# Reading a nanobody interface on N-(5'-phosphoribosyl)anthranilate isomerase

The surface this nanobody covers runs from a phenylalanine-bearing loop, across several charged side chains, to a hydrophobic patch on neighbouring strands. It belongs to the target, N-(5'-phosphoribosyl)anthranilate isomerase from Parvularcula. All structures and outcomes here are computed, so the verdicts reflect predicted interface scores and not measured affinities.

Target sequence: MTSPLLIKICGLRTSEDAMAAVDNGAQLGGLVFAQASPRRVNLREAHKVRDILFGNAEVVGLFADNAFEEIAATHNAVGLDRIQLHGGEDDAFAERIEKEIGLPVLRAIPVATAAEAEAADRRHASAFLFDAKPPEGSAQKGGHGVAFDWDALAGYKGERKFLLAGGLTPENVAEAIRAARQHSGFVGVDVSSGVERGKGVKDAGLIKAFIEAAKEA

Starting nanobody: QVQLQESGGGLVQPGGSLRLSCAASGDLDRFAGMGWYRQAPGHQRELVAVKRKNGLTPYTESVKGRFTISRDNARKMVYLQMNSLKPEDTAVYYCNAFESDDDGELRESIYYWGQGTQVTVSS

Predicted starting complex, target first:
Amino acid sequence: MTSPLLIKICGLRTSEDAMAAVDNGAQLGGLVFAQASPRRVNLREAHKVRDILFGNAEVVGLFADNAFEEIAATHNAVGLDRIQLHGGEDDAFAERIEKEIGLPVLRAIPVATAAEAEAADRRHASAFLFDAKPPEGSAQKGGHGVAFDWDALAGYKGERKFLLAGGLTPENVAEAIRAARQHSGFVGVDVSSGVERGKGVKDAGLIKAFIEAAKEA
Amino acid sequence: QVQLQESGGGLVQPGGSLRLSCAASGDLDRFAGMGWYRQAPGHQRELVAVKRKNGLTPYTESVKGRFTISRDNARKMVYLQMNSLKPEDTAVYYCNAFESDDDGELRESIYYWGQGTQVTVSS
Repeated sequence: MTSPLLIKICGLRTSEDAMAAVDNGAQLGGLVFAQASPRRVNLREAHKVRDILFGNAEVVGLFADNAFEEIAATHNAVGLDRIQLHGGEDDAFAERIEKEIGLPVLRAIPVATAAEAEAADRRHASAFLFDAKPPEGSAQKGGHGVAFDWDALAGYKGERKFLLAGGLTPENVAEAIRAARQHSGFVGVDVSSGVERGKGVKDAGLIKAFIEAAKEA
Repeated sequence: QVQLQESGGGLVQPGGSLRLSCAASGDLDRFAGMGWYRQAPGHQRELVAVKRKNGLTPYTESVKGRFTISRDNARKMVYLQMNSLKPEDTAVYYCNAFESDDDGELRESIYYWGQGTQVTVSS
């Protein structure tokens, strides 16, 4: 029997979004605290989502180049289970989070090629989130059928586990999972914009469809 | 494998107090957190209080200052002291414990739930 597939729904902002994720069986829910993100939550919103996620799914806080003190204060106010670093943070910063805040770090790594996937193993993290990296200046990602070459994951030879992210949708997640399952570190998928009806606005039907498609792969 | 058994629920008048107890079948040190949740008819289960291994003890806003969670590792017990009870606190209260990925590898967390104990606050 294979291990259960982990499904993360990121960018949760309302109780309704959190309930859609939990009711359909997501194992991780993401709260975004990155300053410029349309998905960013304040503490009141974060508490409402957390209250739904606790006891059902992990609460993951997403930061991108936030100050260490802001991350620590956010964790103390919310009660996160995991820190996702999605900016240009270096290894010393990731290590500091693990040692001083005491939470595991899920580190986002942009990956477009096998060489980039291989290089990820040199980065400090508890686990990785491999994010499909759009070509510089690209306006059309995934529109040509080869924009997301899941075979690039073959370059990753490390032992740490990873989630696959980047451009996933209810329509493509089953294919992505089938391709990624061949890699020993693959444990699940992450989605944010692919389940939204507008920027930063989740759609419960899309969340359900995504999770159902992922489970059926 | 882990079993949780709640006790201490009942009928109480507004302003009254109750102490809920949760007995665990195993060593509490294995859990990343233990806590109390509640569910009123027609509502989703919501957090009441969680005592986390890292020292954090979140409470939902509506119970802050009235409810206190504590644990006794030697007796393998988690308690919820509920003071100044209101009709809005009427619900089935569930004990919860969870194991999480202590080494940071992405593994599925394991959640354990008790059967629930009814708390009814009415005059």

Residues are numbered sequentially along each chain, without an antibody numbering scheme. Mutations are always in the binder, and each candidate is built from and compared with the running best.

## 1. Positions 98 and 106

In CDR3, Phe98 has no stable contact, while Leu106 rests against target Arg82, Ala127, Leu163, Val187 and their neighbours. What happens with asparagine in place of Phe98 and tyrosine in place of Leu106?

Result: Predicted affinity decreases sharply. No reliable pose emerges, so contacts cannot explain the loss, though tyrosine may be too bulky for this patch.

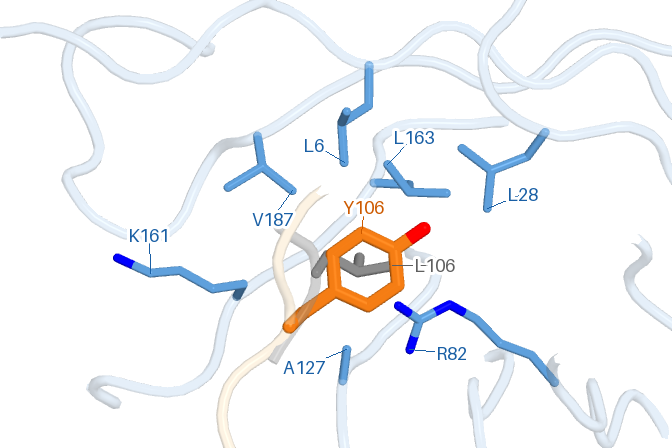
Tyrosine (orange) in place of Leu106 (gray), with target residues including Ala127, Leu163 and Val187 in blue. Throughout, dashed lines are the polar contacts of just the one model drawn; the text follows the consensus of the predictions, so the two can differ.

## 2. Positions 58 and 106

Pro58 in CDR2 lies against target Phe54, and Leu106 covers the hydrophobic patch. How do valine in place of Pro58 and phenylalanine in place of Leu106 fare?

Result: This candidate is a poorer predicted binder and cannot be placed with confidence. The patch may disfavor aromatic rings, but losing the proline could also be responsible.

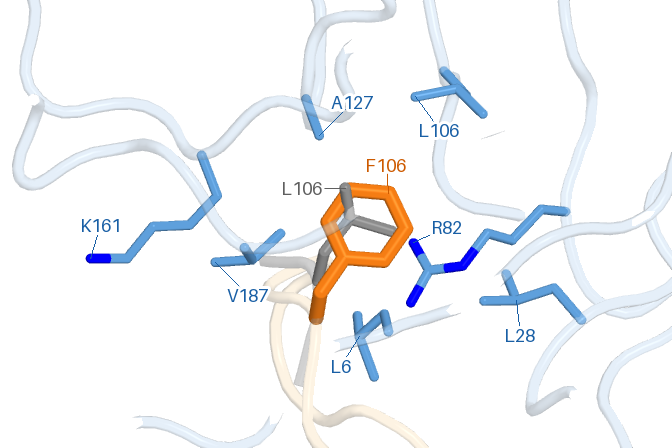
Phenylalanine in place of Leu106, near target Leu6, Ala127 and Val187.

## 3. Positions 54 and 111

Asn54 in CDR2 hydrogen-bonds to target His75, and Tyr111 in CDR3 covers target Gly55, Asn56 and Ala57. What follows from valine in place of Asn54 and asparagine in place of Tyr111?

Result: The pair is far inferior by the score, leaving the starting design as the running best. The pose is uncertain, but valine's side chain cannot hydrogen-bond, and asparagine probably covers less of the loop.

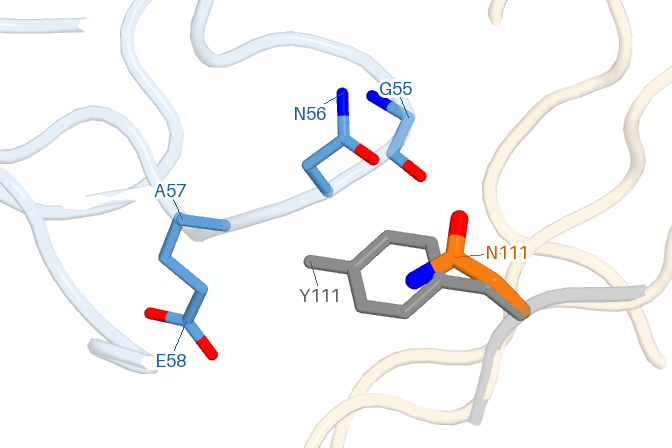
Asparagine in place of Tyr111, laid onto the earlier design's pose beside target Gly55 to Glu58.

## 4. Positions 33 and 104

Gly33 in CDR1 has no lasting contact, and the backbone of Gly104 in CDR3 hydrogen-bonds to target Arg82. What do serine in place of Gly33 and arginine in place of Gly104 do?

Result: They are predicted to strengthen binding greatly, and both carry forward. Arg104 meets target Ser126, while Ser33 finds no partner. Elsewhere, binder Leu56 gains target Val78 and binder Phe98 gains target Asp81, although some other contacts disappear. Replacing flexible glycines may steady the loops.

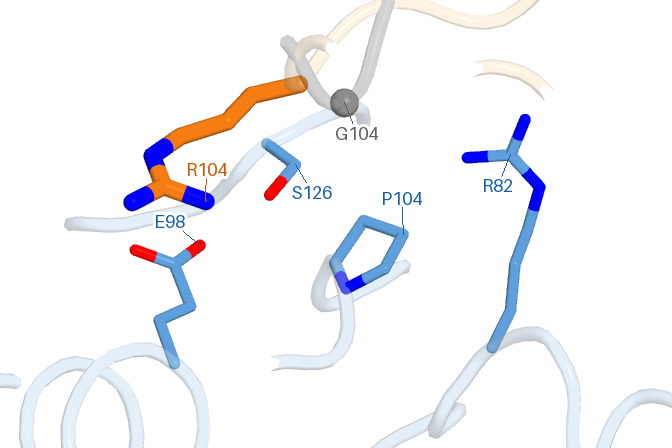
Arginine in place of Gly104, with target Arg82, Glu98, Pro104 and Ser126.

## 5. Positions 100 and 101

In CDR3, Ser100 has no regular partner, and Asp101 now only grazes target Glu58 and Arg82. How does the design respond to arginine in place of Ser100 and asparagine in place of Asp101?

Result: Predicted affinity increases, making this the running best. Arg100 forms a salt bridge with target Asp81, hydrogen-bonds to its backbone and touches target Pro104. Asn101 just brushes target Arg82. A more positive loop plausibly suits the nearby acids.

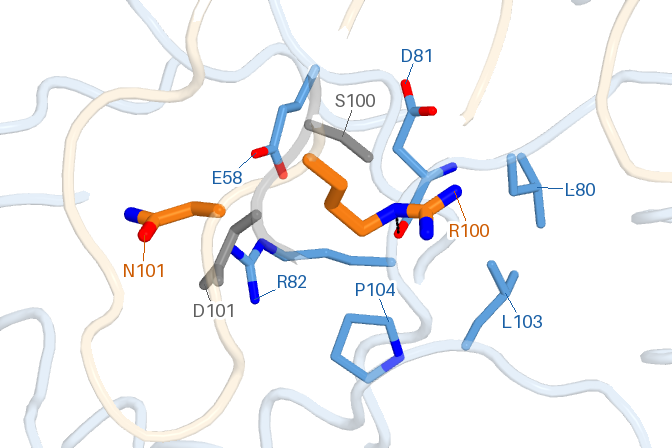
Arginine in place of Ser100 and asparagine in place of Asp101, near target Glu58, Asp81 and Arg82.

## 6. Positions 52 and 107

Arg52 in CDR2 touches target Phe54, hydrogen-bonds to the target's Gly79 backbone and pairs with its Asp81. Arg107 in CDR3 skims target Leu6. What comes of lysine in place of Arg52 and threonine in place of Arg107?

Result: The candidate is superior by the score, and both mutations stay. Lys52 keeps both polar interactions and settles against target Gly79, while binder Asn54 and Leu56 engage target His75. The slimmer lysine may let CDR2 sit more comfortably, though its effect is not isolated.

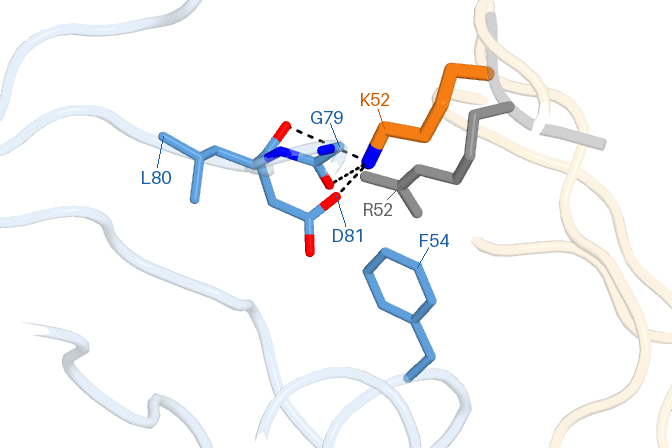
Lysine in place of Arg52, among target Phe54, Gly79 and Asp81.

## 7. Positions 56 and 107

Leu56 in CDR2 leans on the target helix at His75 and Asn76, and Thr107 hardly reaches target Leu6. What is the effect of aspartate in place of Leu56 and alanine in place of Thr107?

Result: Binding is predicted to weaken considerably. Asp56 hydrogen-bonds to target His75, but the leucine's packing and binder Asn54's bond to that histidine vanish. Ala107 stays peripheral, so trading nonpolar cover for a charge is the likelier cause.

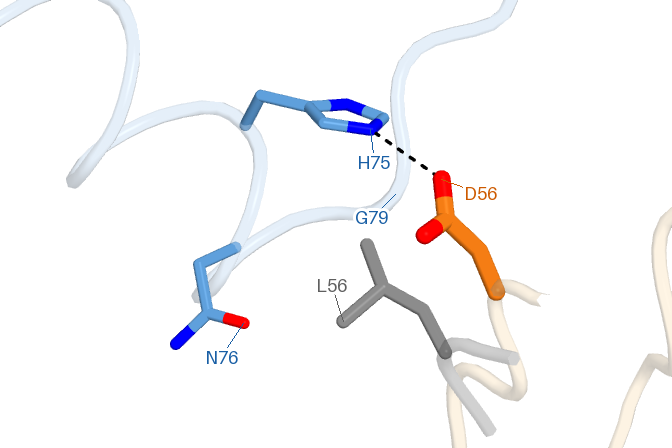
Aspartate in place of Leu56, beside target His75, Asn76 and Gly79.

## 8. Positions 58, 106 and 108

Pro58 touches target Phe54, Leu106 fills the hydrophobic patch, and Glu108 in CDR3 meets target Pro4. What about glycine in place of Pro58, tyrosine in place of Leu106 and aspartate in place of Glu108?

Result: This is a much poorer predicted binder, with no dependable pose to interpret. An aromatic residue at binder position 106 again accompanies a loss, suggesting that leucine's shape fits better.

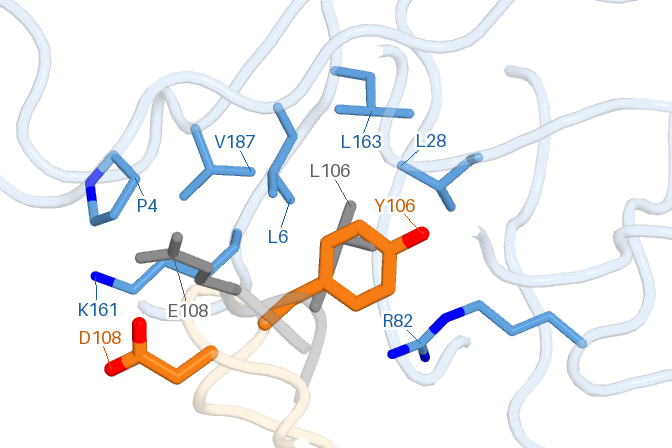
Tyrosine in place of Leu106 and aspartate in place of Glu108, near target Pro4, Leu6 and Leu163.

## 9. Positions 52 and 108

Lys52 bonds to target Gly79 and Asp81, while Glu108 rests on target Pro4. How do phenylalanine in place of Lys52 and alanine in place of Glu108 compare?

Result: Predicted affinity decreases. Ala108 still reaches target Pro4, and Phe52 contacts target Phe54, Gly79 and Leu80. That packing apparently cannot repay the lost salt bridge and hydrogen bond.

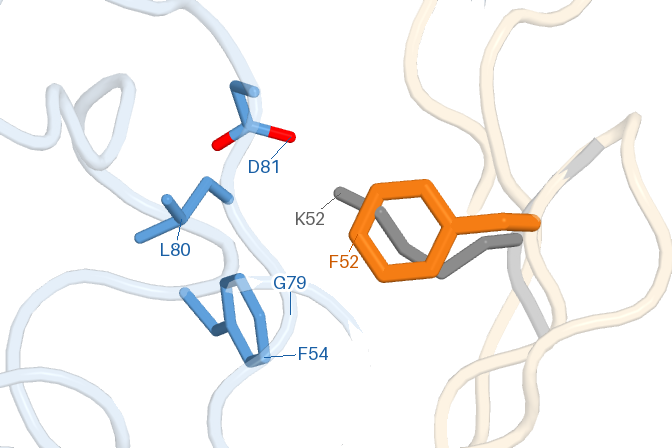
Phenylalanine in place of Lys52, with target Phe54, Gly79, Leu80 and Asp81.

## 10. Positions 56 and 111

Leu56 covers target His75 and Asn76, and Tyr111 lies along target Gly55 to Ala57, hydrogen-bonding to the backbone. What changes with alanine in place of Leu56 and methionine in place of Tyr111?

Result: The candidate is inferior by the score. Ala56 scarcely reaches the helix, Met111 loses target Ala57, and binder Ser109 releases target Glu58. Thinner coverage at either site could account for this.

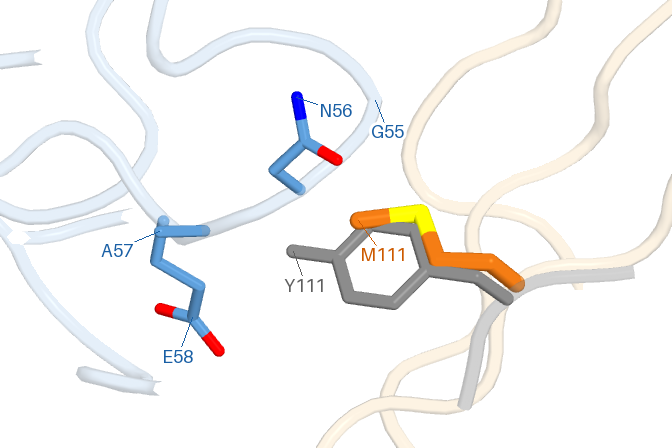
Methionine in place of Tyr111, along target Gly55 to Glu58.

## 11. Positions 52 and 98

Lys52 engages target Gly79 and Asp81, and Phe98 now sits against target Glu58 and Asp81. Where do histidine in place of Lys52 and histidine in place of Phe98 lead?

Result: Predicted affinity decreases steeply. His52 keeps target Gly79 and His98 keeps target Glu58, but both lose target Asp81, whose backbone bond to binder Arg100 also goes. Mostly uncharged histidine is probably a poor substitute for lysine beside this acid.

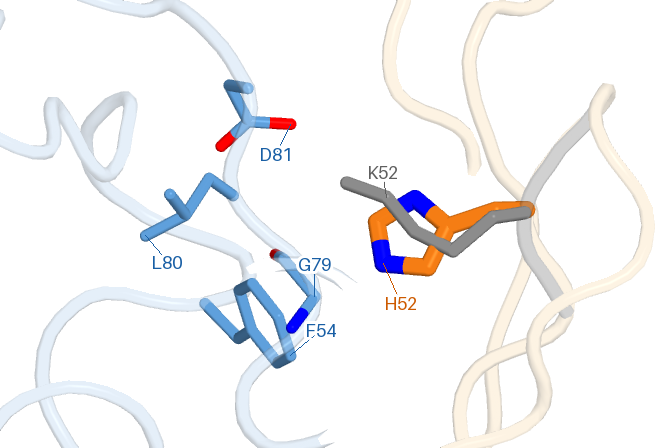
Histidine in place of Lys52, near target Gly79 and Asp81.

## 12. Positions 52, 104 and 108

Lys52 pairs with target Asp81, Arg104 now pairs with target Glu98, and Glu108 touches target Pro4. What happens with arginine in place of Lys52, aspartate in place of Arg104 and alanine in place of Glu108?

Result: The combination is far inferior by the score. Arg52 retains its salt bridge, but Asp104 only grazes target Ser126, and Ala108 target Leu6. Binder Leu56 shifts off target His75 and Asn76. Either this CDR2 rearrangement or the lost CDR3 contacts may contribute.

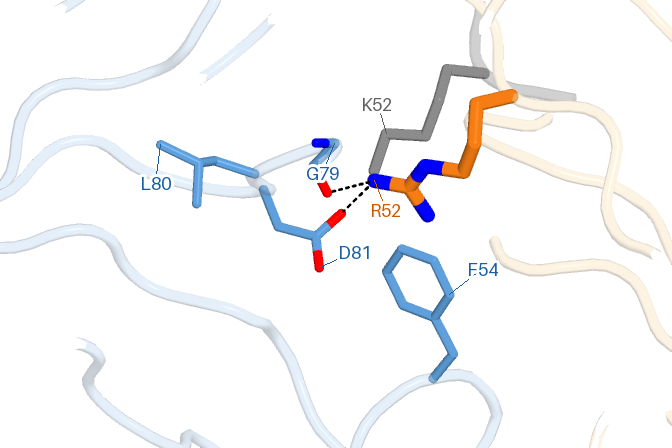
Arginine in place of Lys52, beside target Phe54, Gly79 and Asp81.

## 13. Positions 32, 98 and 99

Ala32 in CDR1 and Glu99 in CDR3 lack consistent contacts, while Phe98 abuts target Glu58 and Asp81. How do tyrosine in place of Ala32, glutamine in place of Phe98 and leucine in place of Glu99 perform?

Result: They make a better predicted binder, which becomes the running best. Tyr32 hydrogen-bonds to target Asp81 and Gln98 to target Glu58, while Leu99 has no steady partner. Binder Lys52 loses target Gly79 but keeps its salt bridge. Hydrogen-bond donors likely suit these acids better than a nonpolar ring does.

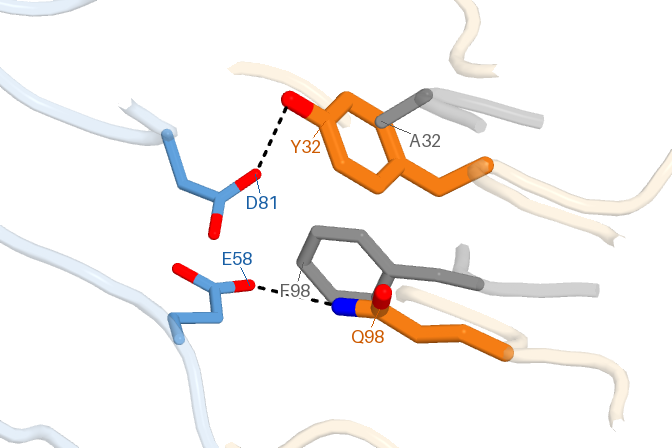
Glutamine in place of Phe98 and tyrosine in place of Ala32, with target Glu58 and Asp81.

## 14. Positions 59 and 111

The backbone of Tyr59 in CDR2 hydrogen-bonds to target Arg50, and Tyr111 spans target Gly55 to Ala57. What follows from proline in place of Tyr59 and methionine in place of Tyr111?

Result: The mutations are predicted to weaken binding greatly. Pro59 preserves the backbone bond, but Met111 reaches only target Gly55, and binder framework residues Gln44 and Leu47 lose target Met19 and Asp51, respectively. The missing ring or a proline-induced shift could be responsible.

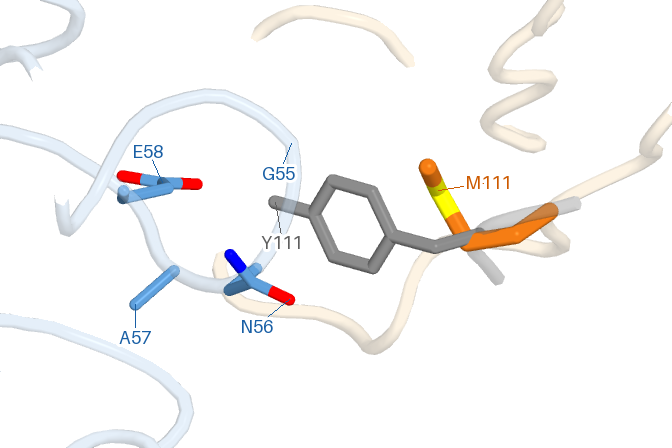
Methionine in place of Tyr111, beside target Gly55, Asn56 and Ala57.

## 15. Positions 107 and 108

Thr107 lightly brushes target Leu6 and Arg82, and Glu108 lies on target Pro4 and Leu6. What do arginine in place of Thr107 and alanine in place of Glu108 do?

Result: Predicted affinity is essentially unchanged, and the running best stands. Arg107 hydrogen-bonds to target Ser3, Ala108 keeps target Pro4, and binder Arg104 loses its backbone bond to target Arg82. Small gains and losses may cancel.

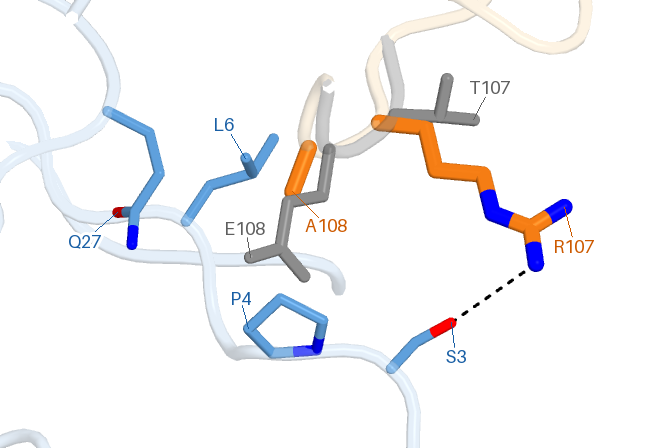
Alanine in place of Glu108 and arginine in place of Thr107, near target Ser3, Pro4 and Leu6.

## 16. Positions 58 and 111

Pro58 contacts target Phe54, and Tyr111 covers target Gly55 to Ala57. How does the design respond to glycine in place of Pro58 and phenylalanine in place of Tyr111?

Result: It becomes a poorer predicted binder. Phe111 covers the same residues, whereas Gly58 loses touch with the target. This points toward the missing proline, although the tyrosine hydroxyl may also matter.

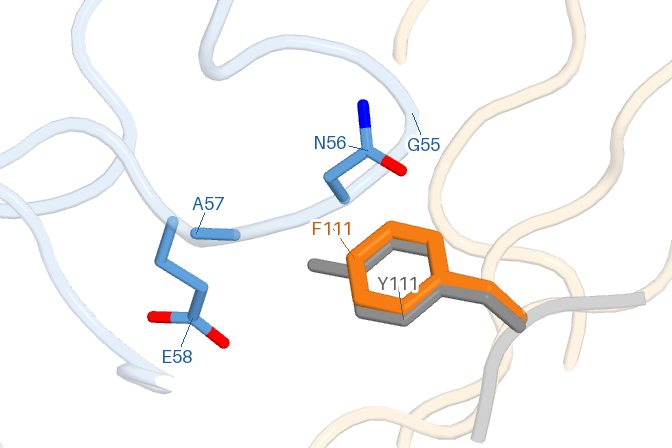
Phenylalanine in place of Tyr111, along target Gly55 to Glu58.

## 17. Positions 31, 104 and 108

Phe31 in CDR1 has no persistent contact, Arg104 touches target Pro104 and bonds through its backbone to target Arg82, and Glu108 meets target Pro4 and Leu6. What comes of isoleucine in place of Phe31, aspartate in place of Arg104 and alanine in place of Glu108?

Result: The candidate is about level by the score and is not kept. Ile31 stays unengaged, Asp104 skims target Ser126, and Ala108 retains target Pro4. Hydrogen bonds from binder Asn54 and Gln98 disappear, so contacts do not explain the tie. This tolerance suggests that Arg52 contributed to candidate 12's loss, although the backgrounds differ.

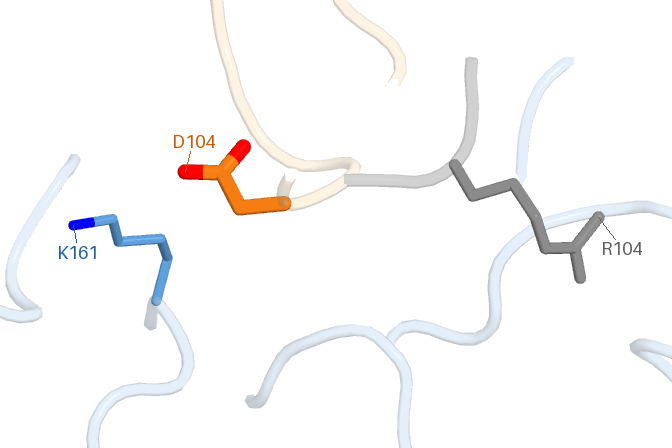
Aspartate in place of Arg104, with the old binder laid onto the new pose and target Lys161 shown.

## The overall best and what the target favors

Candidate 13 is the overall best, far superior to the start by the score and with a confidently predicted interface. It combines the mutations of candidates 4, 5, 6 and 13.

Final sequence: QVQLQESGGGLVQPGGSLRLSCAASGDLDRFYSMGWYRQAPGHQRELVAVKKKNGLTPYTESVKGRFTISRDNARKMVYLQMNSLKPEDTAVYYCNAQLRNDDRELTESIYYWGQGTQVTVSS

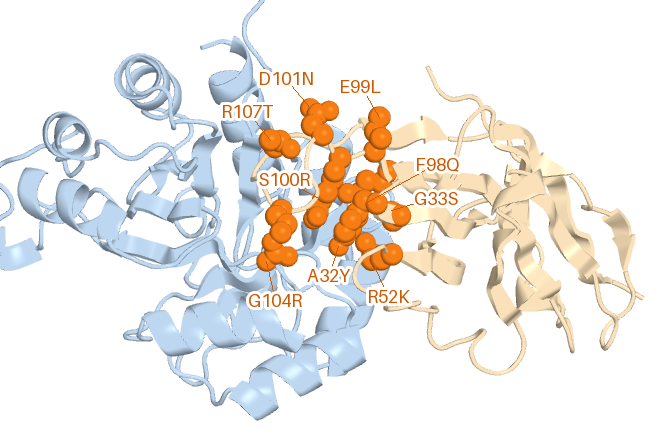
The whole final complex, with the target pale blue, the binder pale orange and side chains that differ from the start as orange spheres.

Because mutations always came in groups, preferences at single positions are inferences. Around target Asp81 and Glu58, the predictions favor positive charges and hydrogen-bond donors: binder Lys52, Arg100, Tyr32 and Gln98.

On either side, they favor close packing: binder Leu106 in the hydrophobic patch, Leu56 against the helix, and Pro58 and Tyr111 on the target loop from Phe54 to Ala57. The binder framework supports that loop with Tyr37, Leu47 and Trp113. Binder positions 31, 107 and 108 appear tolerant, as does the charge at 104.

In the binder, the predictions argue against aromatic rings at 106, uncharged residues at 52, small or acidic residues at 56, and replacing Pro58 or Tyr111.